A binder for this site must fit small nonpolar patches set among charged side chains, on a surface that runs across helices, strands and loops. Covering the nonpolar groups releases ordered water, but burying a charge is costly unless it finds a partner. The target is archaeal large ribosomal subunit protein uL11, and the binder is a helical miniprotein of 94 residues.

Target sequence: MEEISALVDAGNVSPGPPLGPKLGPLGVNIQQVVEDINEETKDFEGMQVPITLKVDPDTNEYEIEVGKPPTTALVKKEAGVEKASGKPGTEYKANLSRDKLEKIADMKKEDLLGKDSIQRMKEVAGTCRSMGIKIEGKEPQEFIDSL

Starting binder: SAEAVFLKIYMKLLDLVPVALFVDDKDLKERAIEELDKLEKKLSKIMKEAAEKAKEIIGKEKEVAKSKDRKKARKVYDKAADKIEDIYYKYFAQ

All structures and effects on binding here are computed, not measured, and reflect how a structure prediction model judges the interface.

At the outset, the binder's first helix lies along the target, and its second reaches target Leu113 and Gln119. Each round edits the incumbent, the best binder so far.

## Round 1: Positions 33, 46 and 54

With Ile33Val+Ile46Val+Ala54Leu, predicted binding is greatly improved, and the variant becomes the incumbent. These residues lie in the binder's second helix, a loop and the third helix, and none steadily touches the target before or after. Elsewhere, the binder's Phe22 backbone and Asp24 gain a hydrogen bond and a salt bridge to target Arg129. Altered packing within the binder may be responsible, but no single edit can be credited.

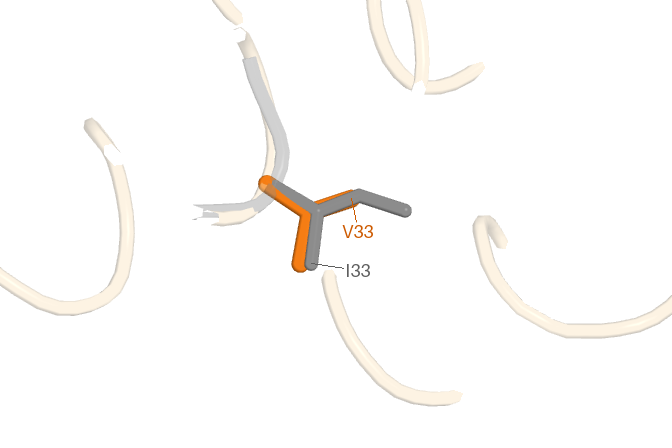
Ile33Val has no target residue near enough to draw; close-ups show the old side chain in gray, the new in orange and target residues in blue. Dashes in these pictures mark polar contacts in a single prediction; the text counts only contacts that most of the models share.

## Round 2: Positions 14, 22 and 28

Leu14Phe+Phe22Ile+Leu28Met scores below the incumbent and is dropped. In the binder's first helix, position 14 keeps target Pro70 but loses Pro88, while position 22 loses target Ser130 and its backbone hydrogen bond to Arg129. In the second helix, methionine misses target Leu113 and Lys122, which leucine reached. All three remain hydrophobic, so shape probably matters, though their effects cannot be separated.

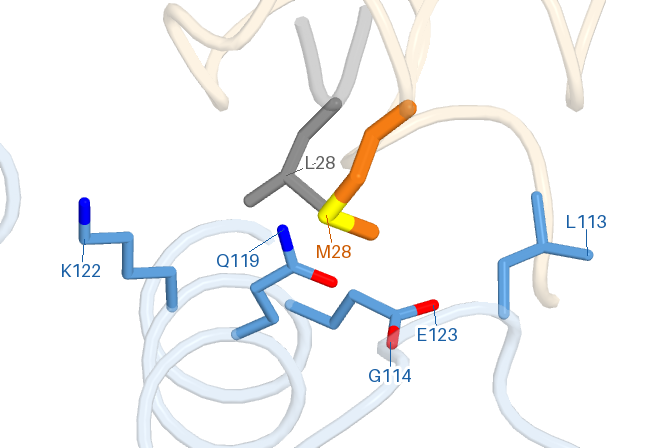
Leu28Met with target Leu113, Gln119, Lys122 and Glu123.

## Round 3: Positions 11 and 14

Predicted binding is essentially unchanged by Met11Phe+Leu14Ile, and the incumbent stays. The new ring in the first helix retains target Leu7 and Pro50 and adds Val49, Pro69 and Pro70. Isoleucine keeps target Pro70 but gives up Pro88. Gains and losses may cancel, or both substitutions may simply be tolerated.

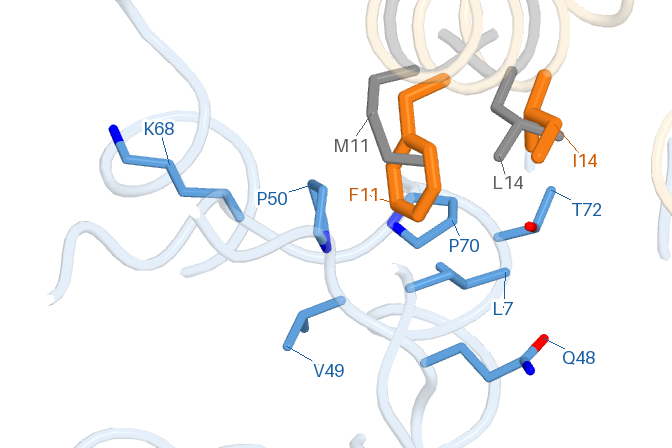
Met11Phe+Leu14Ile with target Leu7, Val49, Pro50 and Pro70.

## Round 4: Two arginines

Arg31Ile+Arg74Asn scores about level with the incumbent and is not kept. In the second helix, isoleucine still touches target Leu113, giving up a hydrogen bond to its backbone but also ending a like-charge approach to Lys115. In the fourth helix, asparagine loses a salt bridge to target Glu91 and forms hydrogen bonds with Arg129 and the Pro88 backbone. Neither arginine appears indispensable.

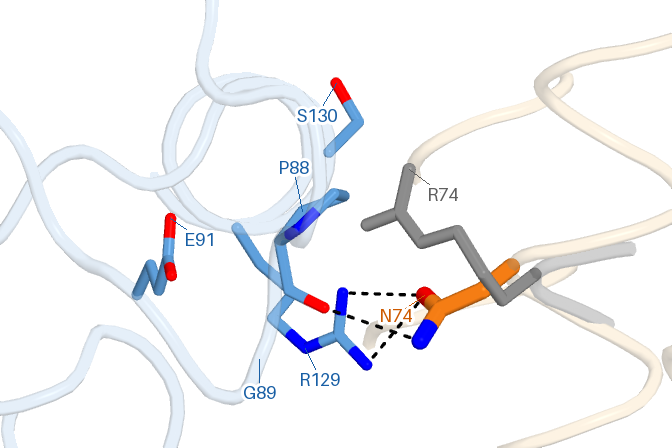
Arg74Asn with target Pro88, Glu91, Arg129 and Ser130.

## Round 5: Positions 28 and 70

Computed binding goes down with Leu28Asp+Arg70Glu, so neither edit is retained. Glutamate in the fourth helix turns a repulsion from target Arg129 into a salt bridge, although binder Asp24 loses its own bridge to that residue. Leu28 had rested against target Leu113, Gln119, Lys122 and Glu123, whereas aspartate only grazes Lys122. The lost nonpolar cover plausibly outweighs any electrostatic benefit.

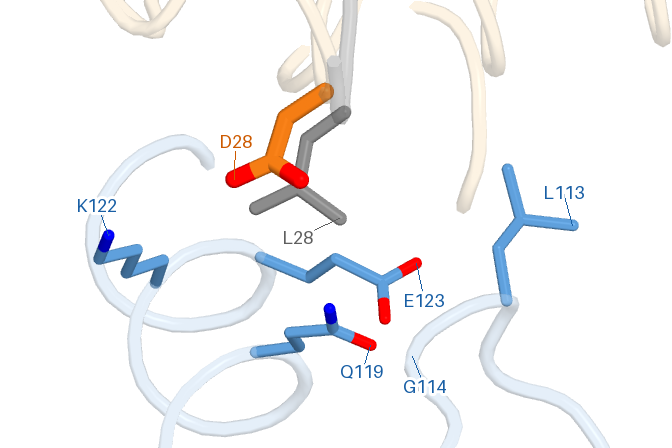
Leu28Asp with target Leu113, Gln119, Lys122 and Glu123.

## Round 6: Position 78

Asp78Asn leaves predicted affinity about where it was, and the incumbent stands. This fourth-helix aspartate lies against target Gly89, and asparagine touches it more lightly. With no salt bridge at stake, the charge seems to matter little.

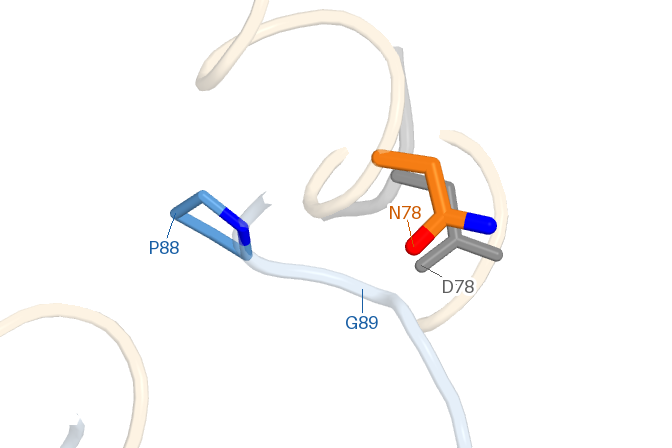
Asp78Asn with target Pro88 and Gly89.

## Round 7: Position 32

Ala32Pro is computed to be strongly unfavorable and is discarded. The alanine just brushes target Leu113, and the variant cannot be placed reliably enough to read its contacts. Proline lacks the amide hydrogen needed within a helix, so it probably distorts the second helix, which presents binder Leu28 and Arg31.

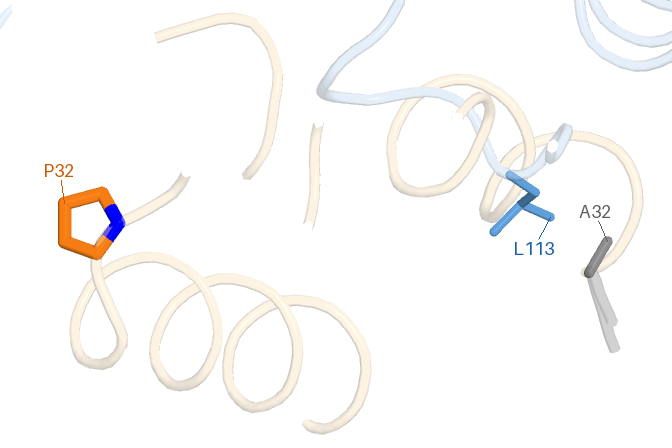
Ala32Pro, laid onto the earlier design's pose, with target Leu113.

## Round 8: Position 7

Predicted affinity is lower with Leu7Tyr, and leucine stays. Near the start of the first helix, it meets target strand residues Ser5 and Ala6. Tyrosine keeps both and adds target Leu7, but binder Tyr88 loses its hydrogen bond to that residue's backbone, and two salt bridges disappear elsewhere. The larger ring may displace the binder's fourth helix.

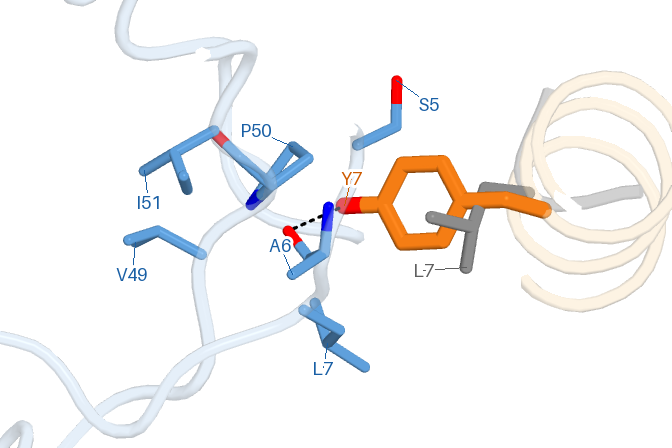
Leu7Tyr with target Ser5, Ala6, Leu7 and Pro50.

## Round 9: Positions 7 and 15

Leu7Lys+Asp15Asn scores far below the incumbent and is set aside. Its pose is too uncertain to interpret. In the incumbent, Asp15 of the first helix forms hydrogen bonds to the side chain and backbone of target Thr71 and a salt bridge to Lys108. Asparagine cannot supply that charge, while lysine puts one where leucine met the target strand. Either edit could be responsible.

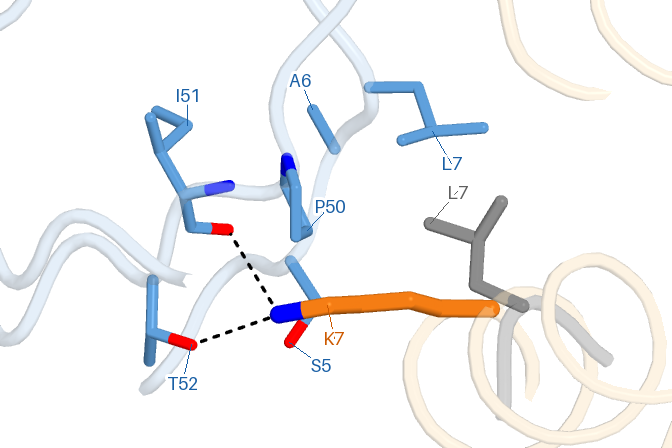
Leu7Lys with target Ser5, Ala6, Leu7 and Pro50.

## Round 10: Positions 47 and 92

Computed binding goes up sharply with Met47Asp+Phe92Leu, which joins the round 1 edits in a new incumbent. Loop position 47 has no steady target contact in either form, and fourth-helix position 92 loses a faint one with target Lys22. Elsewhere, binder Leu7, Met11 and Val23 gain contacts with target Leu7, Pro70 and Lys122, respectively. The two bonds to Arg129 gained in round 1 vanish, so they appear dispensable. The binder may seat differently, but the edited residues' own contacts do not explain the gain.

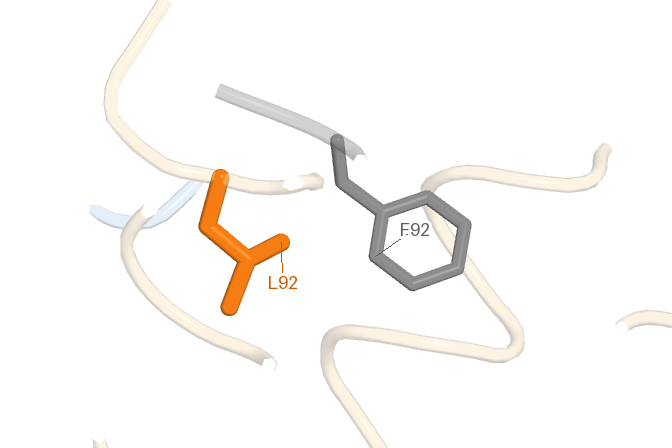
Phe92Leu, with the old binder laid onto the new pose and no target residue near enough to draw.

## Round 11: Position 75

Lys75Glu makes no appreciable difference to predicted binding and is not adopted. Neither residue holds a contact with the target from this fourth-helix position, which probably explains why reversing the charge is tolerated.

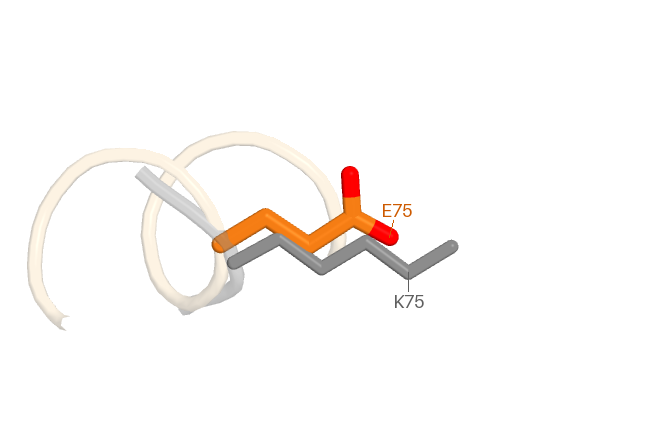
Lys75Glu, with no target residue within drawing range.

## Round 12: Position 14

Predicted binding is reduced by Leu14Phe, and the incumbent remains. Leucine spans target Pro70 and Pro88, whereas the ring reaches only Pro88, and neighboring binder Asp15 loses its salt bridge to target Lys108. Isoleucine also reached just one proline in round 3 with no net cost, so the likelier problem is aromatic bulk. This edit may also account for part of the loss in round 2.

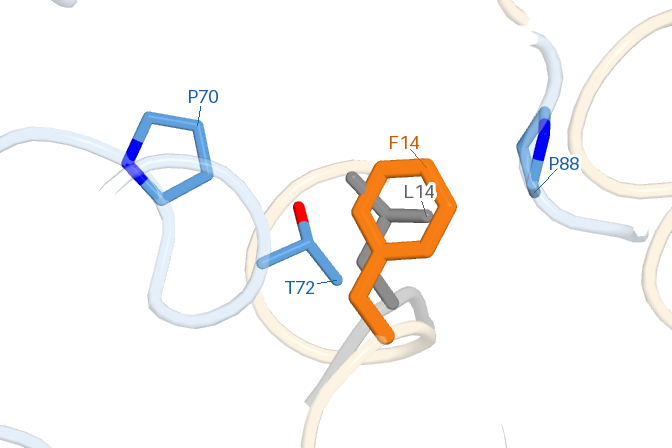
Leu14Phe with target Pro70, Thr72 and Pro88.

## Round 13: Positions 18 and 31

Pro18Ile+Arg31Glu is computed to be highly unfavorable and goes no further. Binder Pro18, in the first helix, sits against target Thr127 and Ser130. Isoleucine shifts to Gly126 and Thr127, and binder Leu14 loses both of its proline partners. Glutamate at 31 keeps contact with target Leu113 but drops the hydrogen bonds to its backbone and to Gln119. Since Arg31 was replaceable in round 4, suspicion falls on position 18, though this pair cannot settle it.

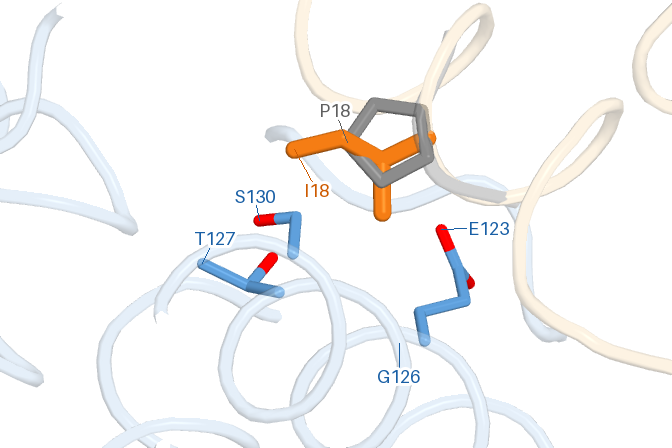
Pro18Ile with target Glu123, Gly126, Thr127 and Ser130.

## Round 14: Position 32

Ala32Leu scores above the incumbent and takes its place. Where alanine scarcely reached target Leu113, leucine makes a full nonpolar contact. Binder Glu35 also settles against Leu113, and binder Lys12 gains a hydrogen bond to the target Asp111 backbone, although a few contacts along the first helix lapse. Unlike proline, leucine suits a helix, and it probably helps by burying more of the target's leucine.

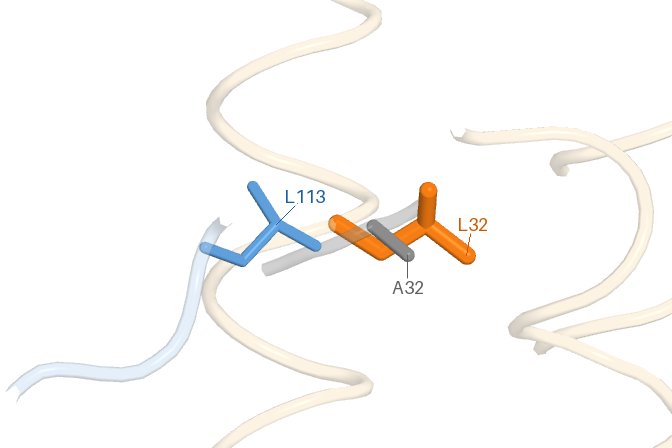
Ala32Leu with target Leu113.

## Round 15: Position 22

With Phe22Glu, computed binding goes down, and phenylalanine is retained. Glutamate touches the same target residues, Gly126, Arg129 and Ser130, and adds a salt bridge to Arg129, while binder Val23 loses target Lys122. An exposed ion pair competes with water and seems a poor exchange for a broad ring lying on the target helix.

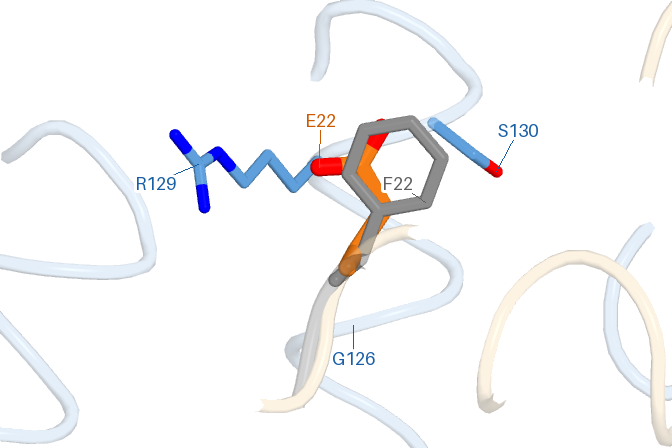
Phe22Glu with target Gly126, Arg129 and Ser130.

## Round 16: Position 18

Predicted affinity is much lower with Pro18Leu, which is rejected. Here the proline only skims target Gly126, Thr127 and Ser130, and leucine presses against Thr127. Farther away, binder Leu7 loses target Pro50, and binder Tyr88 loses target Leu7 and Gln48. Together with round 13, this suggests that proline's compactness, or the bend it gives the first helix, lets the rest of the interface seat.

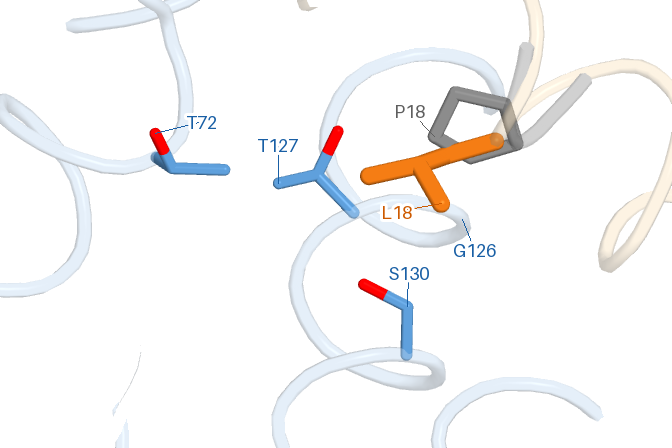
Pro18Leu with target Gly126, Thr127 and Ser130.

## Round 17: Position 35

Glu35Asp scores far below the incumbent and is not carried forward. The charge is conserved, but this second-helix side chain is one methylene shorter and now hardly reaches target Leu113. Binder Leu32 also loses Leu113, and binder Lys12 loses its bond to target Asp111. Glutamate's longer stem and greater helix propensity may both support this cluster.

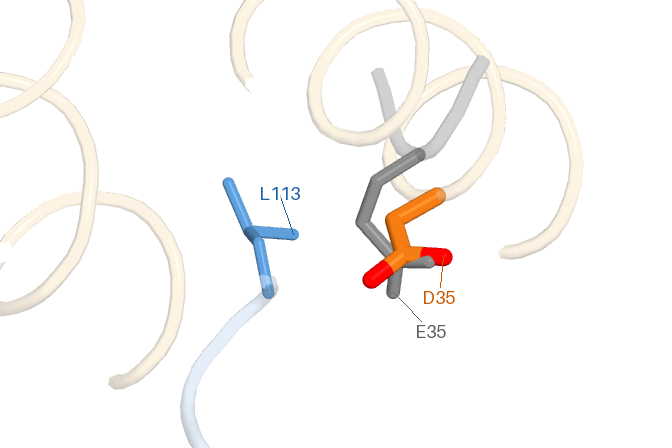
Glu35Asp with target Leu113.

## Round 18: Positions 11 and 14

Predicted binding is reduced with Met11Phe+Leu14Lys, leaving the incumbent in place. Position 11 still meets target Leu7, Pro50 and Pro70, and position 14 still meets Pro70, while binder Leu7 loses Pro50. These contacts explain little. Phe11 was tolerated alongside isoleucine in an earlier incumbent, so lysine's charge beside the nonpolar proline is the likelier cause.

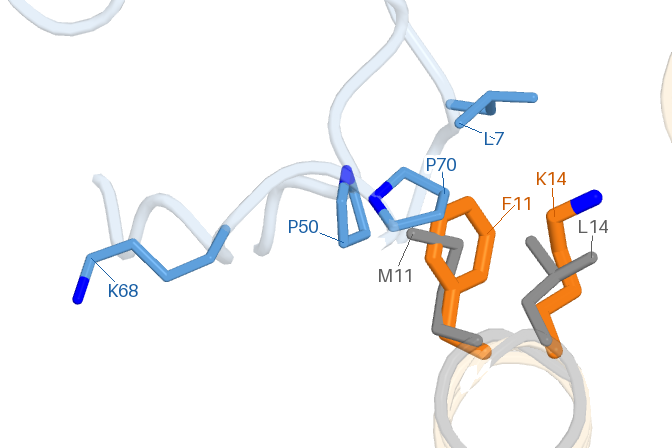
Met11Phe+Leu14Lys with target Leu7, Pro50, Lys68 and Pro70.

## What the target asks of a binder

The best design is the round 14 incumbent, carrying Ala32Leu+Ile33Val+Ile46Val+Met47Asp+Ala54Leu+Phe92Leu. It scores far above the start, and its predicted interface is confident.

Final binder: SAEAVFLKIYMKLLDLVPVALFVDDKDLKERLVEELDKLEKKLSKVDKEAAEKLKEIIGKEKEVAKSKDRKKARKVYDKAADKIEDIYYKYLAQ

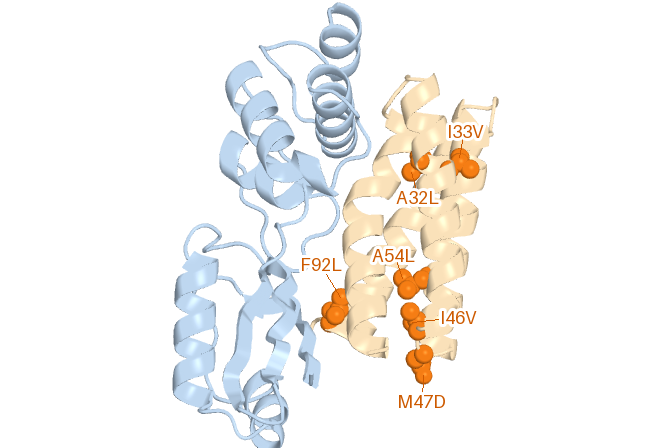
The final complex, with the target pale blue, the binder pale orange and side chains that differ from the start as orange spheres.

The predictions favor a first helix with medium-sized nonpolar residues, Leu7, Met11 and Leu14, against the target's Ser5 to Leu7, Pro50 and Pro70. Binder Asp15 pairs with target Thr71 and Lys108, though it is never tested alone. Compact Pro18 and aromatic Phe22 suit the target helix from Gly126 to Ser130. On the second helix, Leu28, Leu32 and the long Glu35 surround target Leu113.

The predictions disfavor aromatic rings at binder positions 7 and 14, larger aliphatic residues at 18, proline at 32 and a shorter acid at 35. Every variant that puts a charge in place of a nonpolar contact residue scores lower, even with a new salt bridge, whereas the charges at 75 and 78 matter little. The largest computed gains come from grouped edits with almost no direct target contact, so the residues supporting the binding face deserve attention too.